# Side-chain recognition between an antibody Fv and a bacterial toxin

The starting design was an antibody Fv modelled against a toxin from the Terrabacteria group. Its structures and all effects on binding were computed rather than measured, and may be in error.

Toxin sequence: MEIFGSARKHGIADLDIAHAVDHAMAAGEQDDGKVVYLGPDRAGNMLEVVSVLRDDGTEIVIHAMWMRRIYETYLPDKGDTDG

Starting design: VH: EVQLVESGGGLVKPGGSLRLSCAASGFDFFYYIMHWVRQTPEKRLEWVATIPVYLNTTYFPDSVKGRFTISRDNAKNSLYLQMNSLRAEDTAVYYCARVGLYDGGQDLEDMDVWGQGTTVTVSS VL: DIVMTQTPLSLSVTPGQPASISCKSSQRFLLSNGKILLNWYLQKPGQSPQLLIYYASNRFSGVPDRFSGSGSGTDFTLKISRVEAEDVGVYYCMQDYNLPYTFGGGTKVEIK

Co-folded model of the target and the binder:
Amino acid sequence: MEIFGSARKHGIADLDIAHAVDHAMAAGEQDDGKVVYLGPDRAGNMLEVVSVLRDDGTEIVIHAMWMRRIYETYLPDKGDTDG
Amino acid sequence: EVQLVESGGGLVKPGGSLRLSCAASGFDFFYYIMHWVRQTPEKRLEWVATIPVYLNTTYFPDSVKGRFTISRDNAKNSLYLQMNSLRAEDTAVYYCARVGLYDGGQDLEDMDVWGQGTTVTVSS
Amino acid sequence: DIVMTQTPLSLSVTPGQPASISCKSSQRFLLSNGKILLNWYLQKPGQSPQLLIYYASNRFSGVPDRFSGSGSGTDFTLKISRVEAEDVGVYYCMQDYNLPYTFGGGTKVEIK
Repeated sequence: MEIFGSARKHGIADLDIAHAVDHAMAAGEQDDGKVVYLGPDRAGNMLEVVSVLRDDGTEIVIHAMWMRRIYETYLPDKGDTDG
Repeated sequence: EVQLVESGGGLVKPGGSLRLSCAASGFDFFYYIMHWVRQTPEKRLEWVATIPVYLNTTYFPDSVKGRFTISRDNAKNSLYLQMNSLRAEDTAVYYCARVGLYDGGQDLEDMDVWGQGTTVTVSS
Repeated sequence: DIVMTQTPLSLSVTPGQPASISCKSSQRFLLSNGKILLNWYLQKPGQSPQLLIYYASNRFSGVPDRFSGSGSGTDFTLKISRVEAEDVGVYYCMQDYNLPYTFGGGTKVEIK
């Protein structure tokens, strides 16, 4: 996984970005091929992380920021473990 | 030079349809949640629609749910409001608004940029 | 729906005098992260609304320090310590705590 400079513009540390992707509570592919992760940083604060997948299989993180409140409805409820 | 410019307003009969556009410039449109807000002739402000950035969910009040659709085209930096089955009470100035990200060192999730508005009149 | 009630409906103020606008919500704003999702907007004559205050008390960048917001629970106040001619317009409170998002009815501020 590579992290581009555009992903750092909101001040999220690379290790916190990686943690949020590795521990994502929700994820989804967008219409344009981007992947969005909603997951915690190392302190448990929720992040939005956006990546693209290159042809060689490398995942490039292009955006990361604190999860905005409107996205809370995408998180699983307590006891929802179907994933 | 952050700007939002609405267009597509006009006069339409009850039951008609109209599509509003909002052109964004001066910022990276992809990353912003967008609202439509309308102002009635009585000067009341009403939230009308929200489109987030990701994950394809949109939000509406009951007064327009099922009649209005919000969409965005990130390649064209454009936001749209499709209004169907229009009623007299939909008469308003329609604004698009950007939900901000930061204000200095503070998180911001409020409308920090508004367009000039476009007028929709629904009349027999 | 959360009803936001503003008082007064209008204010006529001598320049340099203070002004105070009340916004009351029909429900308590229960804080999930310590942030009160109550905002204030100003619409000057012939213009679009502009953000003044967010999180009940935070001034948006570029807003003069004569504007201050306060309140919690159901009762919120916008104060202008010394009204100037450029402060003329309609002031709206807004909640984005629960869907549907709702505005107060507005308070018109004029200069005497």

Antibody residues are marked HC (heavy chain) or LC (light chain), and unmarked residues belong to the toxin. Numbering is sequential along each chain.

The heavy chain made most of the contacts. CDR-H2 lay against a largely nonpolar surface formed by the strand residues Val36 and Val50 and the helical residues Ile70, Tyr71 and Tyr74. CDR-H1 met Lys34, His63, Arg68 and Ile70, while CDR-H3 covered His10, Met65, Trp66, Arg68 and Arg69. LC Leu37 also rested against Arg69.

## HC Y54D, HC L55M and LC D96Y

The first variant combined HC Y54D, HC L55M and LC D96Y. HC Tyr54 had lain against Val36, Val50 and Tyr71 and hydrogen-bonded to Glu48, HC Leu55 had touched Tyr74, and LC Asp96 in CDR-L3 had grazed Arg69.

The variant was a far poorer predicted binder, and no reliable pose emerged. Placing a carboxylate among nonpolar groups and near Glu48 was a plausible cause, although the mutations were not separated.

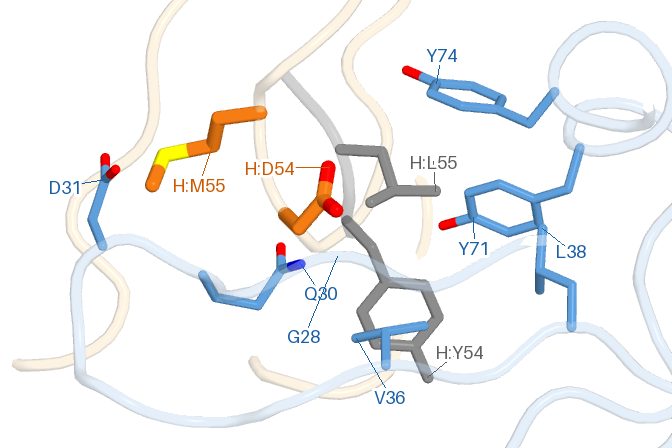
HC Y54D and L55M are overlaid on the starting pose near Val36, Leu38, Tyr71 and Tyr74, with old side chains gray, new ones orange and toxin residues blue. Each close-up shows one of several predicted models, with close polar atoms joined by dashes; the text follows the consensus of the predictions, so the two can differ.

## HC L55F

HC L55F replaced the CDR-H2 leucine that leaned on Tyr74 and formed backbone hydrogen bonds with Gln30 and Tyr74.

The mutation was expected to help, and this variant became the working design. The phenylalanine reached Leu38 and Tyr71 as well as Tyr74, probably filling the space between strand and helix more completely. HC Asn56 gained a hydrogen bond to Asp31, while HC Ile33 and HC Thr57 gave up some contact with the helix.

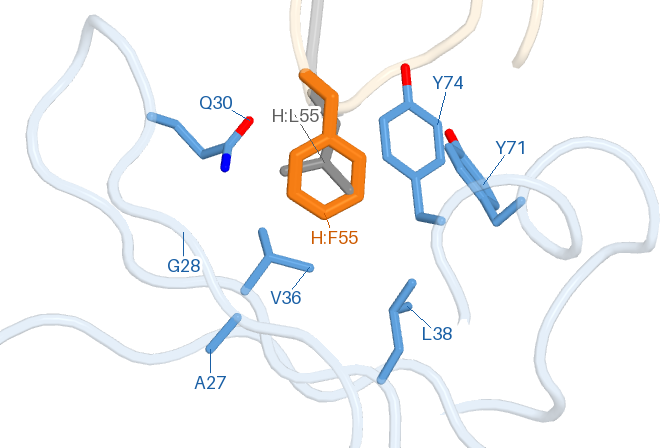
HC L55F is shown with Gln30, Leu38, Tyr71 and Tyr74.

## HC I33D

HC I33D put an acid in CDR-H1, where isoleucine had rested against Arg68.

The change was predicted to be deleterious, even though the aspartate formed a salt bridge with Arg68 and a hydrogen bond to Tyr71. A charged group must shed water to enter an interface, and the new bonds may not have repaid that cost and the loss of nonpolar contact.

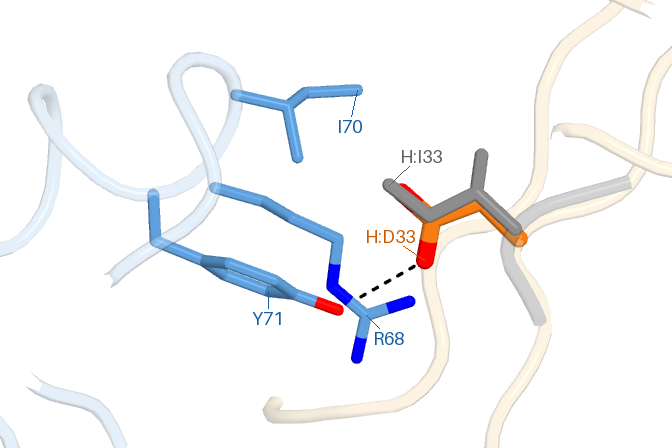
HC I33D appears beside Arg68, Ile70 and Tyr71.

## HC T57S

HC T57S removed a methyl group from a CDR-H2 threonine that hydrogen-bonded to Tyr74.

The mutation was predicted to be neutral and was not kept. Serine made the same bond, suggesting that the methyl contributed little.

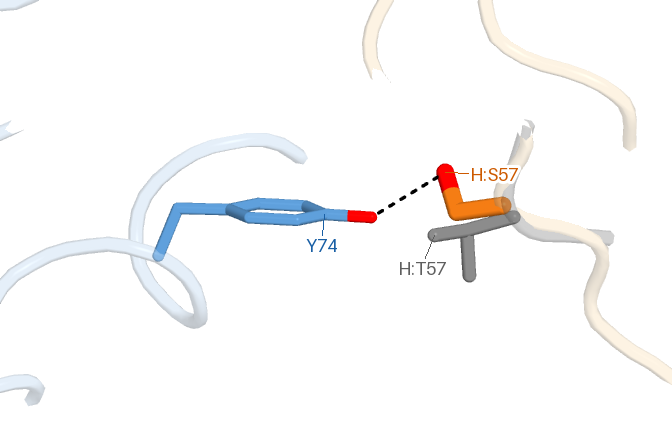
HC T57S is shown next to Tyr74.

## HC P52V

HC P52V exchanged the CDR-H2 proline that sat against Ile70 and Tyr71.

This was expected to hurt. Valine touched the same residues and LC Asp96 gained a backbone hydrogen bond with Arg69, but HC Phe55 lost contact with Tyr71. Proline restricts the backbone, and here it may have held the loop in a shape that presented the nearby ring well.

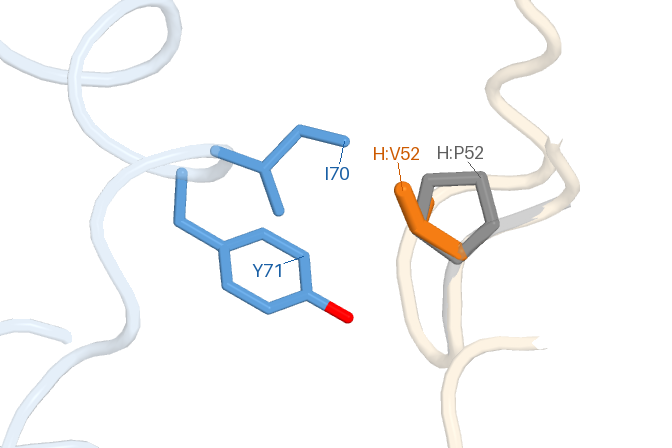
HC P52V is drawn with Ile70 and Tyr71.

## HC Y102D

HC Y102D replaced a CDR-H3 tyrosine lying against His10 and Trp66.

The predicted effect was neutral, and tyrosine stayed. Aspartate only grazed His10, and contacts shifted along the loop: HC Gly105 bonded to His10 through its backbone and HC Asp107 met Arg68, while HC Leu101 and HC Glu109 lost contacts. These gains and losses may have cancelled.

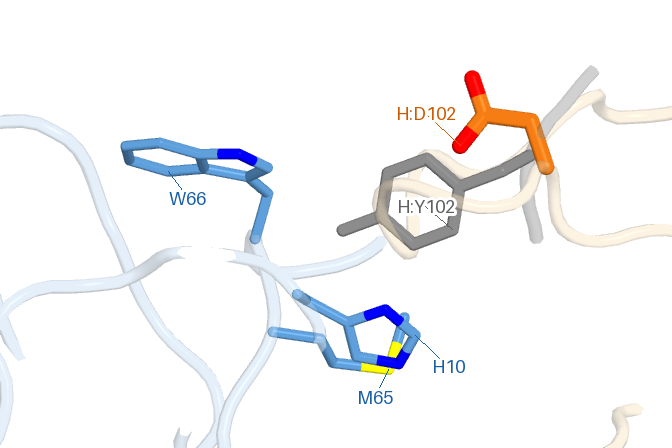
HC Y102D is shown near His10, Met65 and Trp66.

## HC V53A

HC V53A shortened a CDR-H2 residue that engaged the toxin through a backbone hydrogen bond to Tyr71.

The variant was a better predicted binder and became the working design. Alanine kept that bond, HC Phe30 gained contact with Gln30 and Val50, and HC Tyr31 also reached Val50, although HC Tyr54 and HC Phe55 lost backbone bonds. Removing bulk probably let CDR-H1 settle closer to the toxin's strands.

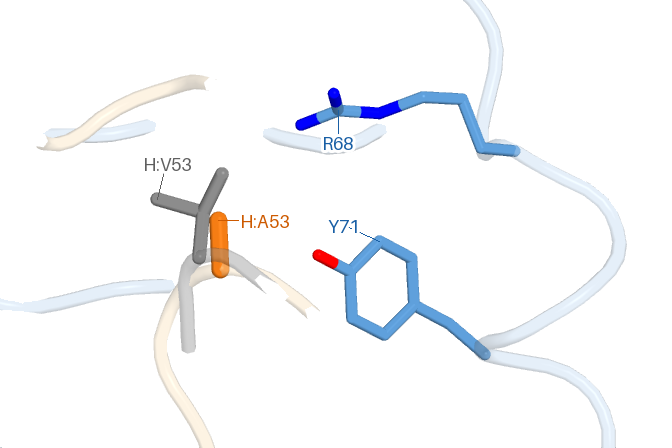
HC V53A appears with Arg68 and Tyr71.

## HC D107Q

HC D107Q changed a CDR-H3 aspartate that had only brushed His10 and Trp66.

The mutation was predicted to be beneficial and was carried forward. Glutamine lay against Met65 and Trp66 and hydrogen-bonded to the Trp66 backbone. The likely advantages were its longer reach and its amide, which can donate a hydrogen bond where a carboxylate cannot.

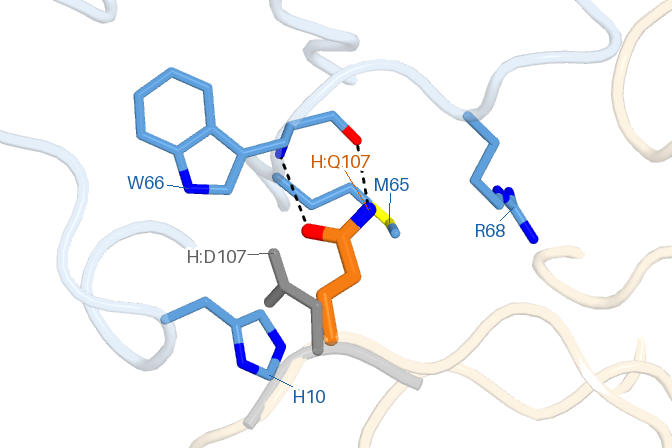
HC D107Q is shown among His10, Met65, Trp66 and Arg68.

## HC Y102S

HC Y102S removed the CDR-H3 ring that now touched His10 and Met65.

It was expected to make little difference and was not adopted. Serine retained only a glancing contact with His10. As with aspartate at this position, the result suggested that the ring added little net affinity in the model.

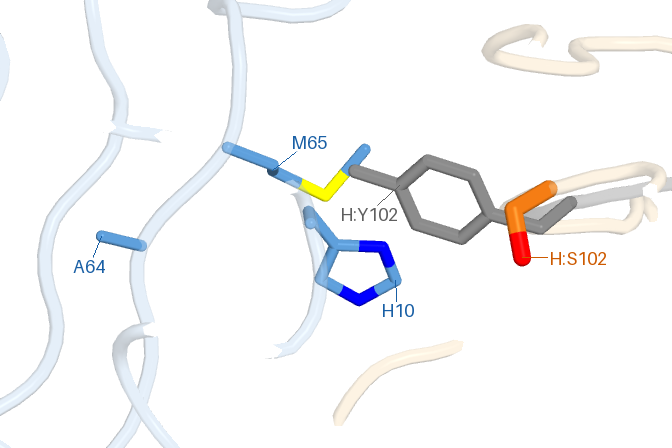
HC Y102S is drawn beside His10, Ala64 and Met65.

## HC A53F, N56L and Y102N

This variant combined HC A53F, N56L and Y102N. HC Ala53 had made a backbone bond to Tyr71, HC Asn56 had grazed Tyr74, and HC Tyr102 had contacted His10 and Met65.

The combination was predicted to be strongly deleterious and gave no dependable pose. Since HC position 102 had tolerated small polar residues, suspicion fell on CDR-H2, particularly on a ring where alanine had outperformed valine. No single mutation could be blamed, however.

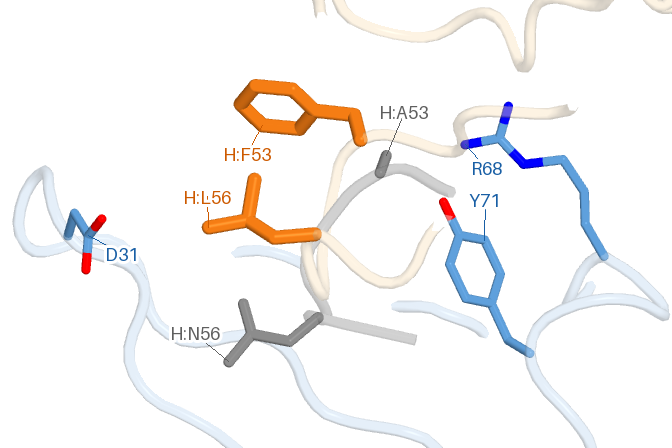
HC A53F and N56L are shown with Asp31, Arg68 and Tyr71.

## HC Y54F

HC Y54F deleted the hydroxyl of a CDR-H2 tyrosine that hydrogen-bonded to Glu48 and Arg68 while its ring lay against Val36, Val50 and Tyr71.

The mutation was predicted to be neutral, so tyrosine remained. Phenylalanine lost those bonds but kept the nonpolar contacts, and HC Phe55 gained contact with Val36 and a backbone bond to Gln30. The ring therefore seemed to matter more than its hydroxyl.

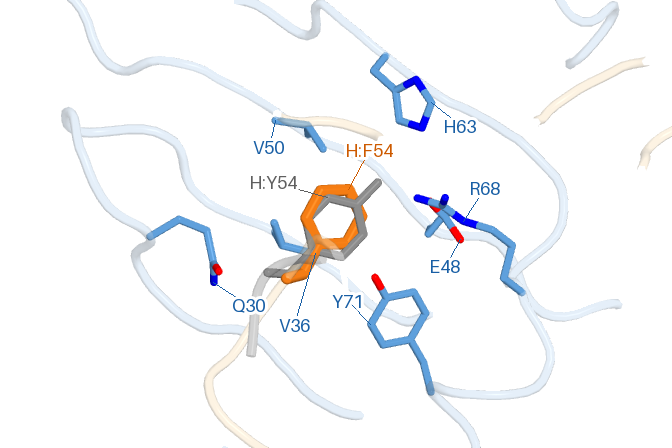
HC Y54F appears among Val36, Glu48, Val50, Arg68 and Tyr71.

## HC P52M, Y102S and E109Q

HC P52M, Y102S and E109Q were made together. The proline had contacted Ile70 and Tyr71, and the tyrosine His10 and Met65. The CDR-H3 glutamate had lain along Arg68 and bonded to the Arg69 backbone.

The variant was a much poorer predicted binder. Methionine additionally reached Tyr74, but HC Tyr54 lost Val50, HC Phe55 lost Tyr71, and neither new CDR-H3 residue held a steady contact. As HC Y102S alone had been neutral, a reshaped CDR-H2, the loss of the glutamate, or both were likelier causes.

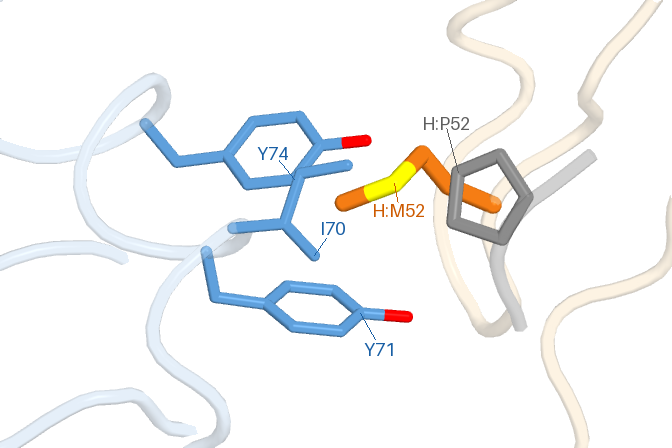
HC P52M is shown against Ile70, Tyr71 and Tyr74.

## LC S32N

LC S32N altered a CDR-L1 serine in marginal contact with Arg69.

The change was expected neither to help nor to hurt, and was left out. Asparagine was equally peripheral. LC Asp96 and LC Tyr97 lost backbone hydrogen bonds with Arg69, apparently at little cost.

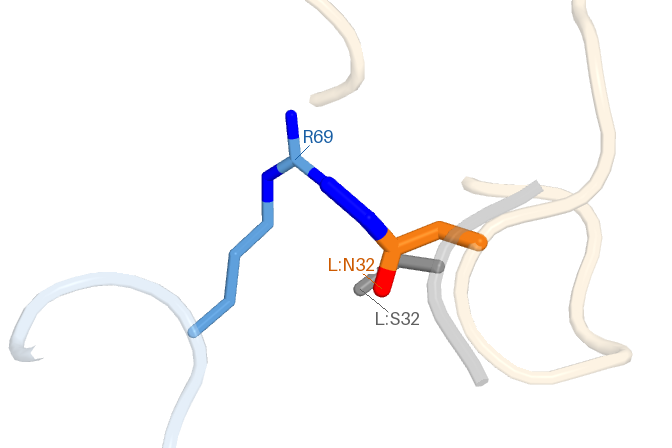
LC S32N is drawn near Arg69.

## HC F55E

HC F55E substituted glutamate for the CDR-H2 ring lodged against Leu38, Tyr71 and Tyr74.

It was predicted to be deleterious. Glutamate scarcely reached Tyr74, and HC Thr57 lost its hydrogen bonds to that residue. Together with the earlier advantage of phenylalanine over leucine, this pointed to a site that favored a broad nonpolar side chain.

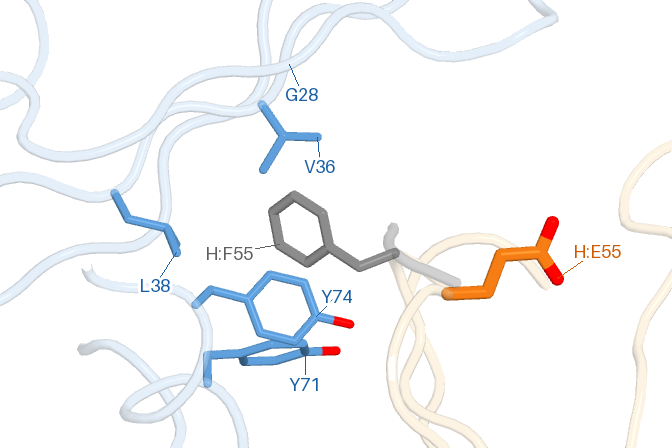
HC F55E appears with Val36, Leu38, Tyr71 and Tyr74.

## HC A53L

HC A53L enlarged the CDR-H2 alanine whose backbone bonded to Tyr71.

The mutation was expected to hurt severely. The bond survived, but HC Phe30 lost Gln30 and Val50, and HC Tyr54 lost its backbone bond to Gln30. This undid contacts gained with alanine and supported the inference that bulk here displaced neighboring residues.

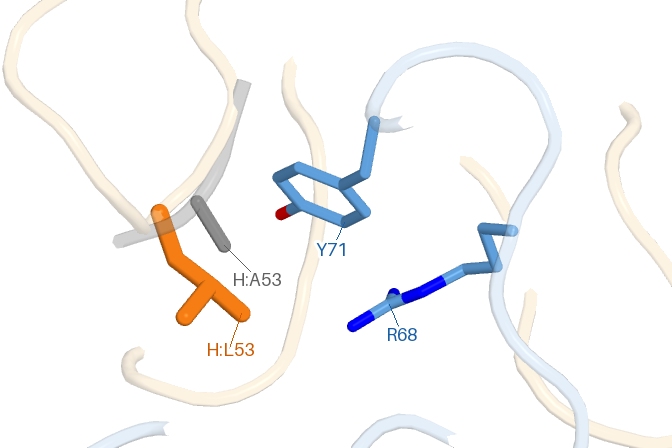
HC A53L is shown beside Arg68 and Tyr71.

## HC F30Q, Q107N and D110E

This variant joined HC F30Q in CDR-H1 with HC Q107N and D110E in CDR-H3. HC Phe30 had touched Gln30, Lys34 and Val50, HC Gln107 had engaged Met65 and Trp66, and HC Asp110 had made no lasting contact.

The set was predicted to be beneficial and entered the working design. HC Gln30 hydrogen-bonded to Lys34, HC Asn107 lay against and bonded to Trp66, and HC Glu110 formed a salt bridge with Arg69. Glutamate's extra methylene plausibly brought its charge within reach, but the gain could not be assigned to any one mutation.

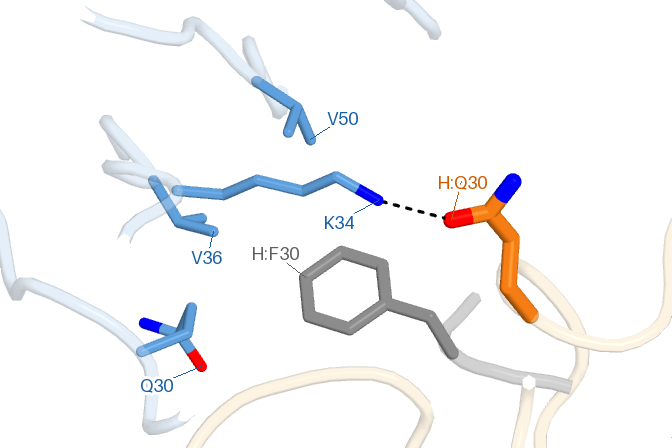
HC F30Q is drawn with the toxin's Gln30, Lys34, Val36 and Val50.

## HC Y32E

HC Y32E replaced a CDR-H1 tyrosine that skimmed Arg68.

The mutation was predicted to be neutral and was not retained. Glutamate also only skimmed Arg68 and formed no salt bridge, so merely placing an opposite charge nearby seemed insufficient.

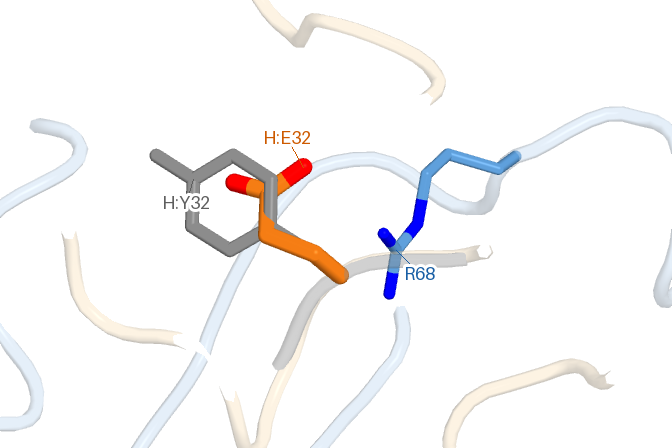
HC Y32E is shown next to Arg68.

## The final design and the toxin's preferences

The best design carried HC F30Q, V53A, L55F, D107N (by way of glutamine) and D110E, with the light chain unchanged. It was a far better predicted binder than the start, and its interface was modelled with confidence.

Final design: VH: EVQLVESGGGLVKPGGSLRLSCAASGFDFQYYIMHWVRQTPEKRLEWVATIPAYFNTTYFPDSVKGRFTISRDNAKNSLYLQMNSLRAEDTAVYYCARVGLYDGGQNLEEMDVWGQGTTVTVSS VL: DIVMTQTPLSLSVTPGQPASISCKSSQRFLLSNGKILLNWYLQKPGQSPQLLIYYASNRFSGVPDRFSGSGSGTDFTLKISRVEAEDVGVYYCMQDYNLPYTFGGGTKVEIK

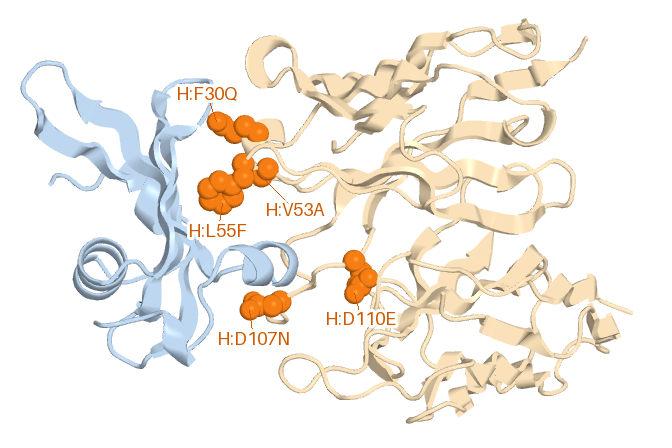
The final complex is shown with the toxin pale blue, the antibody pale orange and the side chains that differ from the start as orange spheres.

The predictions favored an interface built on CDR-H2, with aromatic rings at HC 54 and HC 55 covering Val36, Leu38, Val50, Tyr71 and Tyr74. Tyrosine or phenylalanine served at HC 54, and phenylalanine did best at HC 55. Proline at HC 52 and a small alanine at HC 53 appeared to keep the surrounding contacts in place, and either threonine or serine sufficed at HC 57.

In CDR-H3, the predictions favored a neutral amide at HC 107 facing Trp66. Glutamates at HC 109 and HC 110 beside Arg69, and glutamine at HC 30 beside Lys34, were supported only by combined mutations. HC 32, HC 102 and LC 32 tolerated the single substitutions tried.

The changes to avoid were bulk at HC 53, replacement of HC Pro52, and acids at HC 33, HC 55 and probably HC 54. At HC 33, even a new salt bridge did not make an acid a good predicted substitute for a nonpolar side chain.